Editing a minibinder against an Autographiviridae acetyltransferase

Target acetyltransferase: MKHSSVLLASSEIEPYVRQFHIFGHGIANGVPEDIHLQRMLKETDGQMGLLISANSEPVALATLVPGIVEDSHFPGAGLICVYLAGRLGVSGVRYLHRCLRQLAADNGGSWYCISSRVSTYEYRNRYYMIGEHP

Starting binder: MRALLRRLRSMSPARRREVRRRIRRHARRGRADAKRVIFRRQLGIDVNGDRSLTFYDERGRATTYHFASPEALRQFMRMTIRQLARELRRLARR

This is the structural model for those sequences.
Amino acid sequence: MKHSSVLLASSEIEPYVRQFHIFGHGIANGVPEDIHLQRMLKETDGQMGLLISANSEPVALATLVPGIVEDSHFPGAGLICVYLAGRLGVSGVRYLHRCLRQLAADNGGSWYCISSRVSTYEYRNRYYMIGEHP
Amino acid sequence: MRALLRRLRSMSPARRREVRRRIRRHARRGRADAKRVIFRRQLGIDVNGDRSLTFYDERGRATTYHFASPEALRQFMRMTIRQLARELRRLARR
């Protein structure tokens, strides 16, 4: 399995949001597809995209914003993956982490964050410090 | 615009040093933080056409990013410069 990626301008993410939104948690909870799509388009507006491919086939979209976490537990700037949709196996998730770590570092950040919905009423924000990864 | 992008694509080592110098100048735009060391200021940036960039760290390790368009490259560089400037301001307050 060979993973690759390309960075998308915020004006270029809509086709991939349309392609991958059907794997979103709201669809699984019975939210109408067209409503879910419009919600995802609104929530990702203005964000850069990272389009991940497996064997040259697009399989996932991650959208990214600069991190502005100002609490006392997270030094400096970071990178936040706000939206993640598509199909990634174990190797794909590992590739995503590698990409986010390097992007955060090259953008002057000291951490990256993956935000995910874990249930109907629960979000999880998981933060990863650059250089402290086990 | 196309002329600027074409010039970025044909960067020599000397031009790369100039790009690095401009990034440092831009990051030092705030007068109070002009002397702060940006931990990543030693990074070189090679422009490989209008849709690819290579970052070099202090040890010479390279990371290449591919962009769907020149617009994506421009947006990425704008984001990068803002993050570096934010880090400089944060360090200056300490």

Every structure and outcome here is computed from a model of the interface, and none is measured.

Problem 1. Is the Gln75Asp + Phe76Asp variant expected to keep, gain or lose binding to the target?

Solution. It is likely to lose a great deal, and no reliable pose emerges. In the template (the best design so far), binder Gln75 hydrogen-bonds to target Ser10 and touches Met48, while binder Phe76 rests against target Leu7, Met48, Leu103 and Asn107. Negative charges probably suit this largely hydrophobic patch poorly.

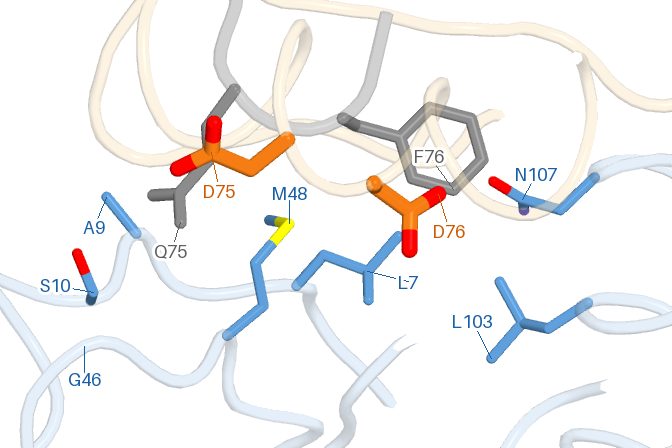
Gln75Asp + Phe76Asp overlaid on the template's pose near target Leu7, Ser10 and Met48, with old side chains gray, new ones orange and target residues blue. These views use one predicted model apiece and draw its polar contacts as dashes; the discussion ignores those that don't recur across predictions.

Problem 2. Would Glu71Asp + Ala72Leu + Phe76Tyr loosen the binder's predicted grip?

Solution. Yes, sharply, leaving its placement uncertain. In the template's long fourth helix, Glu71 hydrogen-bonds to target Ser11, and Ala72 lies against target Leu8 and Ala9. Leucine may crowd that spot, or tyrosine may bury a hydroxyl unfavorably; the edits cannot be separated.

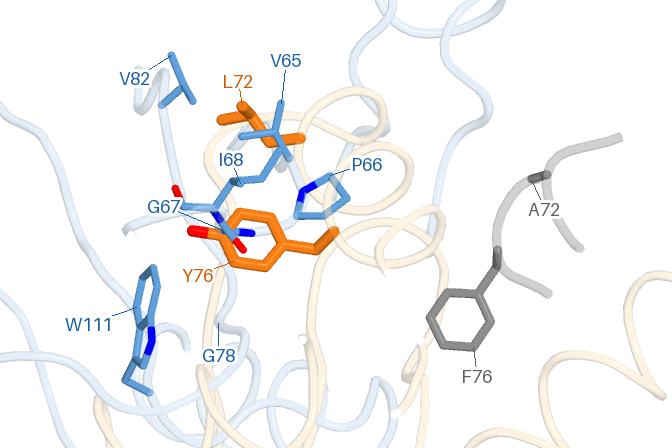
Phe76Tyr + Ala72Leu overlaid on the template's pose, with target Val65, Pro66 and Ile68.

Problem 3. Is predicted binding preserved, improved or reduced following Phe55Leu + Phe67Tyr + Glu87Arg?

Solution. Preserved. Binder Leu55 still touches target Asp106, and binder Tyr67 still touches target Leu7. Position 87, which only grazed the target, now hydrogen-bonds to the backbone of target Gly108, without net benefit. The template stays.

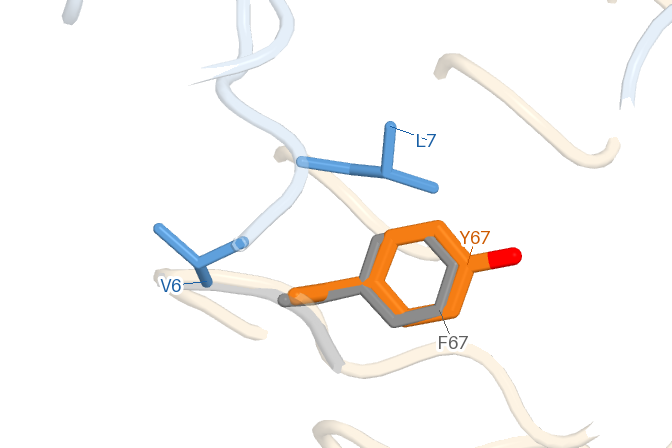
Phe67Tyr beside target Val6 and Leu7.

Problem 4. Classify predicted binding after Leu43Arg + Ala72Ile as increased, decreased or unchanged.

Solution. Greatly decreased, with no dependable bound arrangement. Binder Leu43, in the third helix, has no lasting target contact, though a charge there could disturb the fold. Branched isoleucine may also fit poorly where alanine meets target Leu8 and Ala9.

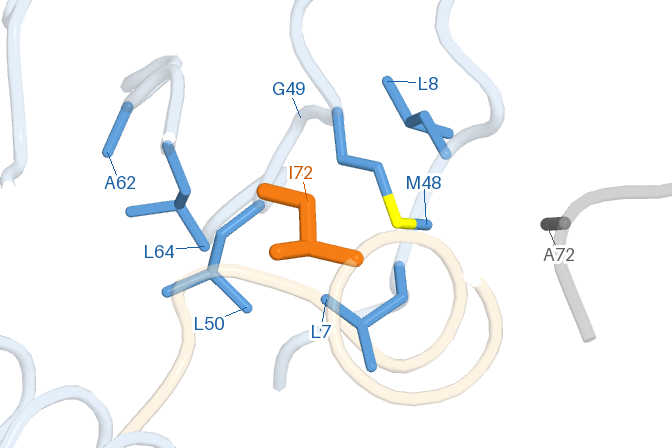
Ala72Ile overlaid on the template's pose, with target Leu7, Leu8 and Met48.

Problem 5. Might the Tyr65Trp + Ala72Pro + Phe76Tyr variant be expected to bind more poorly?

Solution. Yes, much poorer binding is expected, and the model cannot settle on a complex. Binder Tyr65, on the third strand, contacts target Leu7 and Leu103 and hydrogen-bonds to target Asp106 and the Gln102 backbone. Tryptophan is bulkier and lacks the hydroxyl, proline can distort a helix, and Tyr76 adds polarity. Any could contribute.

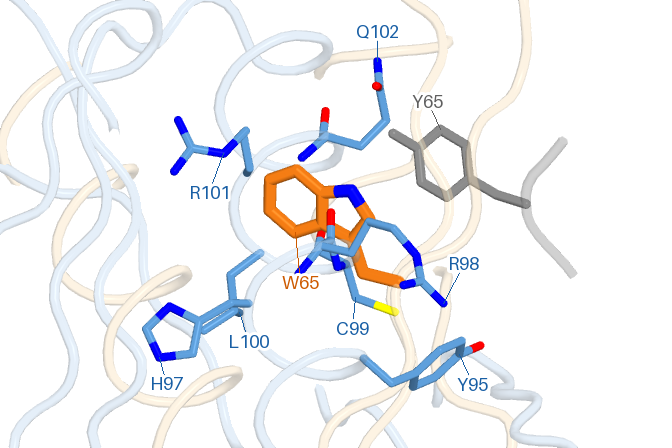
Tyr65Trp overlaid on the template's pose, with target Arg98, Arg101 and Gln102.

Problem 6. Should Phe67Leu + Gln75Asn + Thr80Ser keep, gain or lose binding?

Solution. A large loss is predicted, without a trustworthy pose. Each edit shrinks a contacting binder residue: loop residue Phe67 on target Leu7, Gln75 on target Ser10, and Thr80 on target Asn107. Serine retains threonine's hydrogen-bonding hydroxyl but lacks its methyl, which may matter for packing.

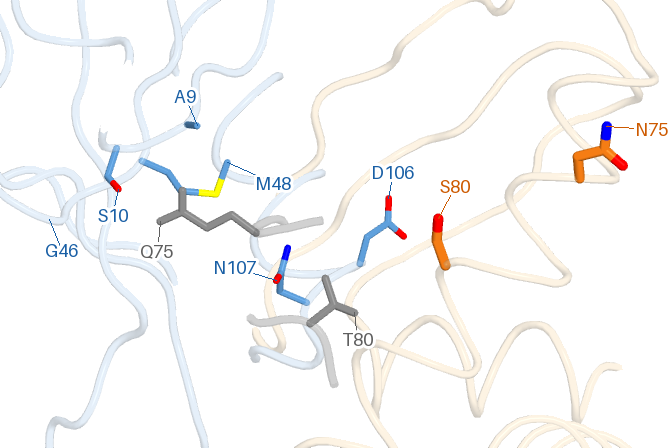
Gln75Asn + Thr80Ser overlaid on the template's pose, with target Ser10, Met48 and Asn107.

Problem 7. If the His26Glu + Tyr65His + Ala85Arg variant were made, would its modelled grip weaken?

Solution. No, it stays about the same, so the template is retained. Binder His65 gives up target Leu7 and the Gln102 backbone bond, but still touches target Gln102 and Leu103 and hydrogen-bonds to Asp106. A smaller polar ring apparently suffices. Binder positions 26 and 85 make no stable target contact.

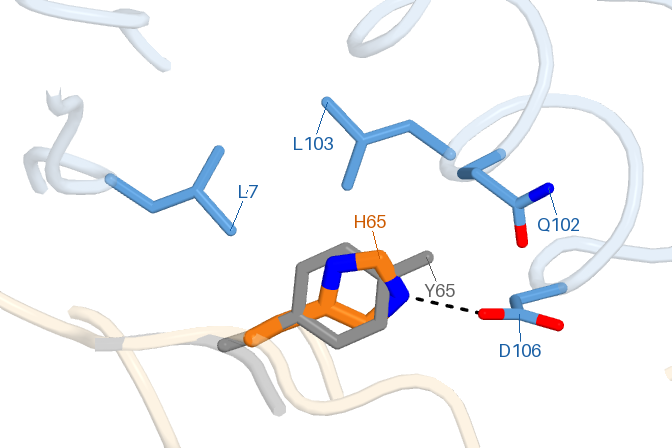
Tyr65His among target Leu7, Gln102, Leu103 and Asp106.

Problem 8. Following Phe55Tyr + Ala72Val, is computed binding preserved, improved or reduced?

Solution. Severely reduced, with no convincing docking. Binder Phe55, on the second strand, leans on target Asp106 and has already tolerated leucine. Suspicion falls more on valine, whose branching may crowd target Leu8 and Ala9, although the new hydroxyl at 55 cannot be excluded.

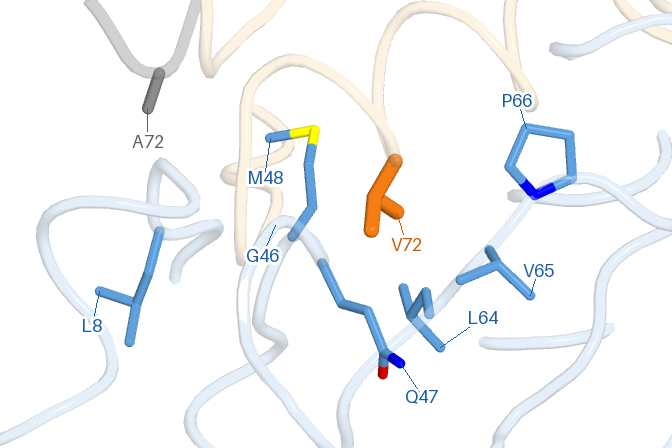
Ala72Val overlaid on the template's pose, with target Leu8, Met48 and Leu64.

Problem 9. Classify the predicted effect of Ala72Ile + Thr80Ser on binding: increased, decreased or unchanged?

Solution. Decreased by a wide margin, and the pose is unresolved. The pair alters the fourth helix where it meets target Leu8, Ala9 and Asn107. Both edits have appeared in other heavy losses, so neither can be singled out.

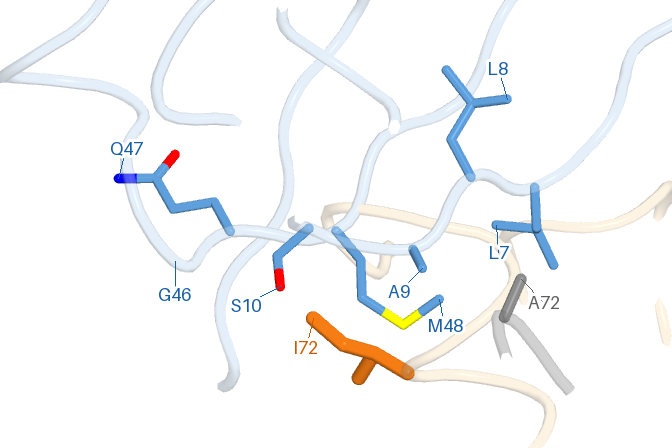
Ala72Ile overlaid on the template's pose, with target Leu8, Ala9 and Ser10.

Problem 10. Might Gln75Asn + Met79Gln be expected to weaken binding?

Solution. No; predicted binding is similar, and the template stands. Shorter binder Asn75 loses the hydrogen bonds to target Ser10 and merely brushes it, while binder Gln79 maintains methionine's contact with target Pro66. Those bonds seem dispensable, which points toward the other edits in trial 6.

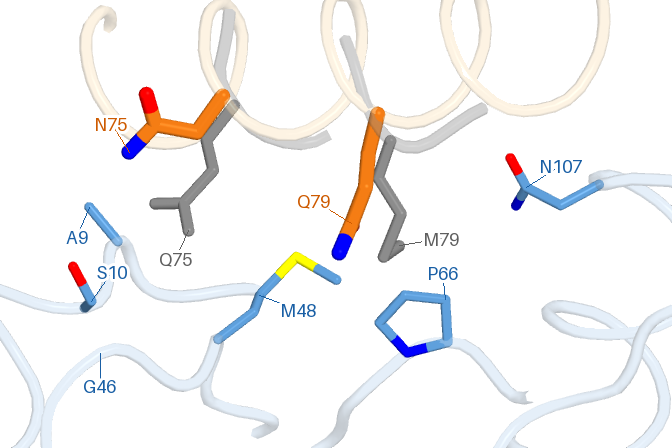
Gln75Asn + Met79Gln near target Ser10, Met48 and Pro66.

Problem 11. Is Phe55Lys + Ser69Thr + Gln75Gly expected to keep, gain or lose binding?

Solution. It is likely to lose heavily, with no credible complex. Binder loop residue Ser69 originally hydrogen-bonds to target Glu12. Threonine adds branching there, lysine replaces a hydrophobic side chain beside target Asp106, and glycine may destabilize the helix. The cause remains open.

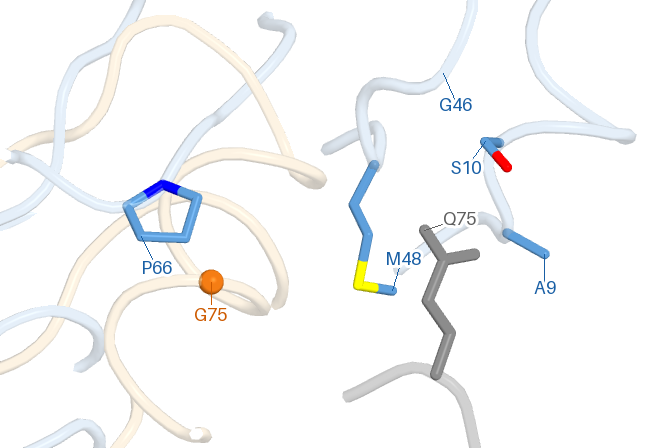
Gln75Gly overlaid on the template's pose, with target Ala9, Ser10 and Met48.

Problem 12. Would the Phe55Met + Leu73His variant lose grip in the model?

Solution. No, its predicted grip is about level, and neither edit is adopted. Binder Met55 takes over the contact with target Asp106, again suggesting that a ring is unnecessary. Binder position 73 stays clear of the target. A new salt bridge from binder Arg93 to target Glu70 brings no evident advantage.

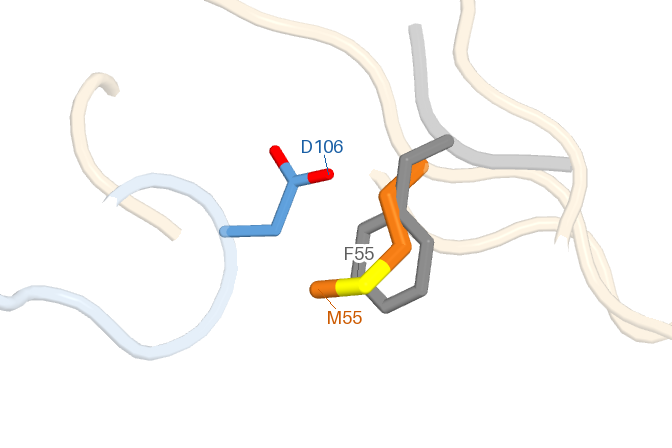
Phe55Met beside target Asp106.

Problem 13. Is predicted binding preserved, improved or reduced following His66Pro + Glu87Ile?

Solution. Improved, and this variant becomes the template. Binder Pro66, on the third strand, keeps the backbone hydrogen bond to target Leu7, presumably through its carbonyl, and adds packing against target Val6. Binder Ile87 settles on target Ala77 and Gly108, where glutamate hardly reached the surface, and binder Arg90 now meets target Ile68. Added nonpolar contact plausibly explains the gain, though neither edit is isolated.

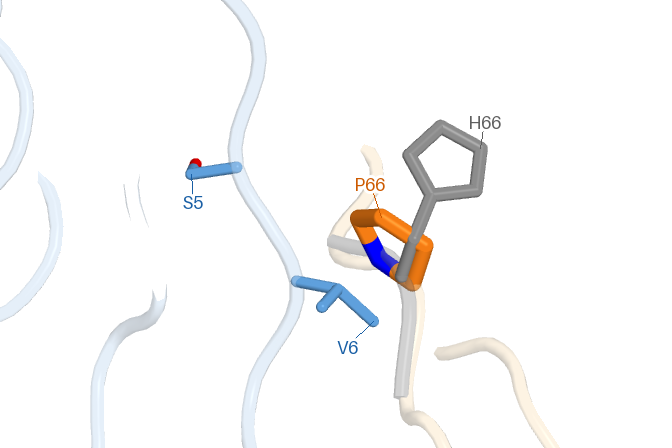
His66Pro beside target Ser5 and Val6.

Problem 14. Classify modelled binding after Leu4Met + Phe67Leu + Gln83Asn as increased, decreased or unchanged.

Solution. Decreased. Binder Gln83 lay against target Pro66 and hydrogen-bonded to the backbones of target Gly67 and Gly78; asparagine, probably too short, loses those bonds and only skims the surface. Binder Arg90 also leaves target Ile68. Binder Leu67 still touches target Leu7, and binder Met4 makes no persistent contact.

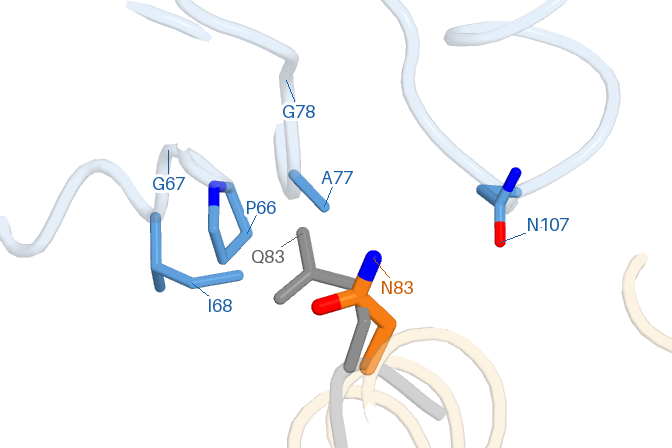
Gln83Asn near target Pro66, Gly67 and Gly78.

Problem 15. Might the Ala3Thr + Met79Glu variant be expected to bind more poorly?

Solution. No; similar binding is expected, and the template is unchanged. Binder Thr3, in the first helix, picks up target Ala105, while binder position 79 trades target Pro66 for Met48. Binder Leu4 gains contact with target Asp106 as binder Arg2 loses its salt bridge there, and binder Thr63 loses its hydrogen bond to target Gln102. These shifts may cancel.

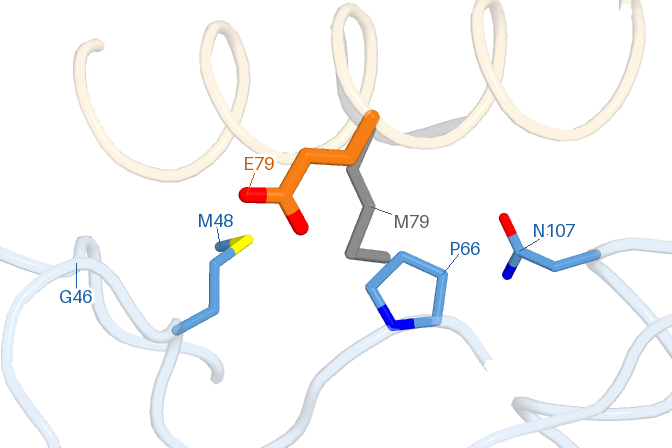
Met79Glu near target Met48, Pro66 and Asn107.

Problem 16. Should Phe67Thr + Phe76Trp keep, gain or lose binding?

Solution. A loss is predicted. Binder Thr67 still meets target Leu7, while binder Trp76 keeps phenylalanine's partners, reaches target Leu64 and hydrogen-bonds to the target Leu8 backbone. However, binder Pro66 leaves target Val6, binder Gln83 stops packing on target Pro66, and binder Arg2 loses its salt bridge. The larger ring may displace its neighbors, or threonine may support the loop less well.

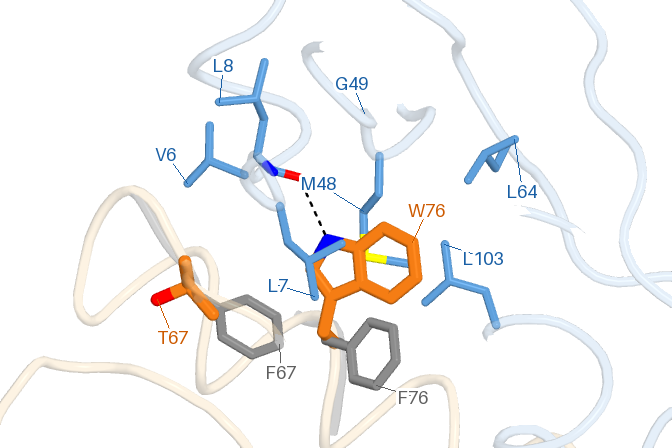
Phe76Trp + Phe67Thr among target Val6, Leu7, Leu8 and Leu64.

Problem 17. Would Ala72Gly + Gln75Phe loosen the computed grip?

Solution. Yes, drastically, and no firm pose is found. Glycine removes the binder methyl that meets target Leu8 and Ala9 and may weaken the helix. Phenylalanine puts a rigid ring where glutamine hydrogen-bonded to target Ser10 and Gly46. Either could be responsible.

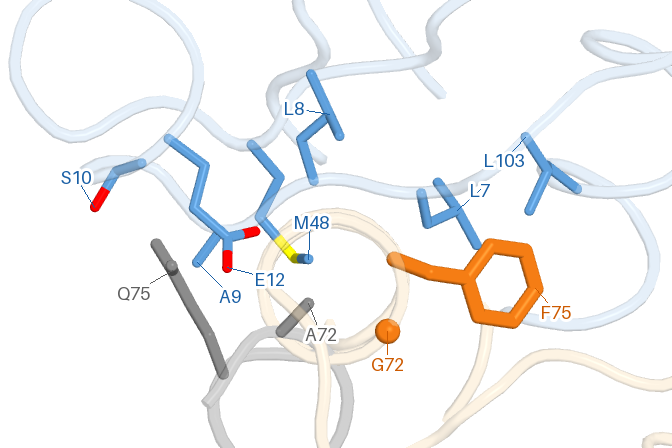
Gln75Phe + Ala72Gly overlaid on the template's pose, with target Leu8, Ala9 and Ser10.

Problem 18. Following Gln75Leu + Met79Val, is predicted binding preserved, improved or reduced?

Solution. Preserved, and the template remains. Binder Leu75 replaces hydrogen bonds with packing against target Ala9, Ser10 and Met48, while binder Val79 still touches target Pro66. Both positions evidently accept polar or nonpolar side chains.

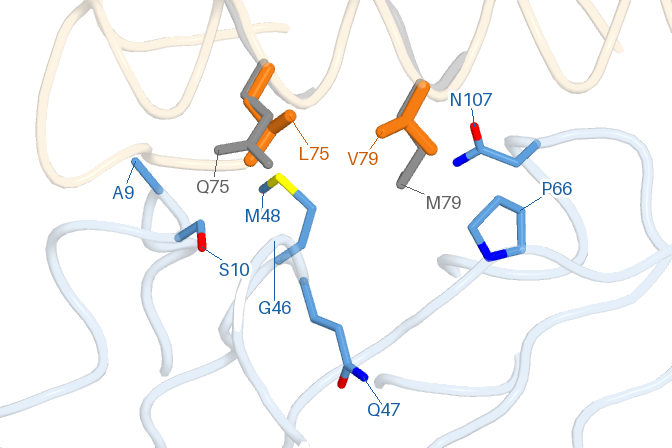
Gln75Leu + Met79Val near target Ala9, Ser10, Met48 and Pro66.

Problem 19. Classify the predicted effect of Leu4Met + Arg6Glu + Met77Leu on binding: increased, decreased or unchanged?

Solution. Increased, and all three edits are carried forward. Binder Met4 reaches target Asp106 and Gly108, which leucine did not, and binder Leu84 gains target Asn107, although binder Arg2 loses target Ala105 and Asp106. Binder positions 6 and 77 have no regular target contact. Because Met4 made none in trial 14, its fit may depend on the accompanying edits.

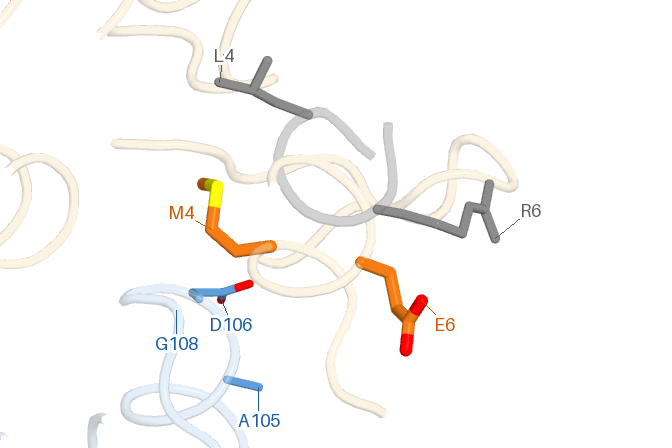
Leu4Met + Arg6Glu near target Ala105, Asp106 and Gly108, with the earlier binder overlaid on the new pose.

The best design overall carries Leu4Met + Arg6Glu + His66Pro + Met77Leu + Glu87Ile. It is predicted to bind far better than the start, with a confidently modelled interface.

Final binder: MRAMLERLRSMSPARRREVRRRIRRHARRGRADAKRVIFRRQLGIDVNGDRSLTFYDERGRATTYPFASPEALRQFLRMTIRQLARILRRLARR

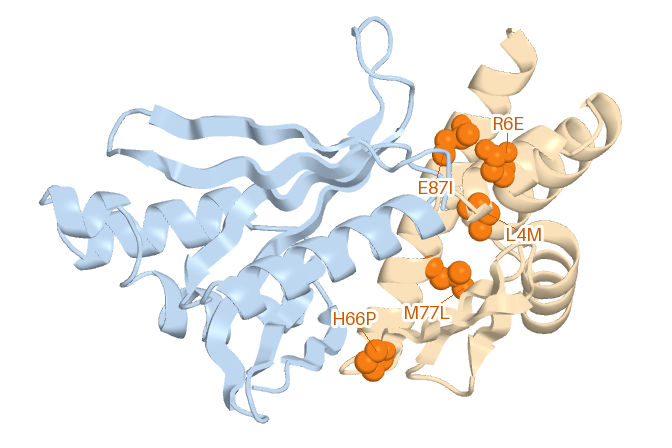
The whole final complex, with the target pale blue, the binder pale orange and changed side chains as orange spheres.

The predictions favor a binder whose residues 66 and 68 pair through their backbones with target Leu7, and whose long helix lies closely along the target. Binder position 65 suits a polar ring that hydrogen-bonds to target Asp106, and 67 suits phenylalanine or tyrosine against target Leu7. Along the helix, the favored binder residues are Ala72 against target Leu8 and Ala9, Phe76 on target Leu7, Met48 and Leu103, Thr80 at target Asn107, and Gln83, long enough to reach the target backbone at Gly67.

Nonpolar contacts at the edges, from binder Met4, Pro66 and Ile87, accompany the predicted gains. Binder position 55 accepts several hydrophobic side chains, 75 tolerates asparagine or leucine, and 79 is permissive. The predictions argue against replacing binder Ala72 or Phe76, shortening Thr80 or Gln83, or putting glycine or proline in the contacting helix, with the caution that each such edit was tried only alongside others.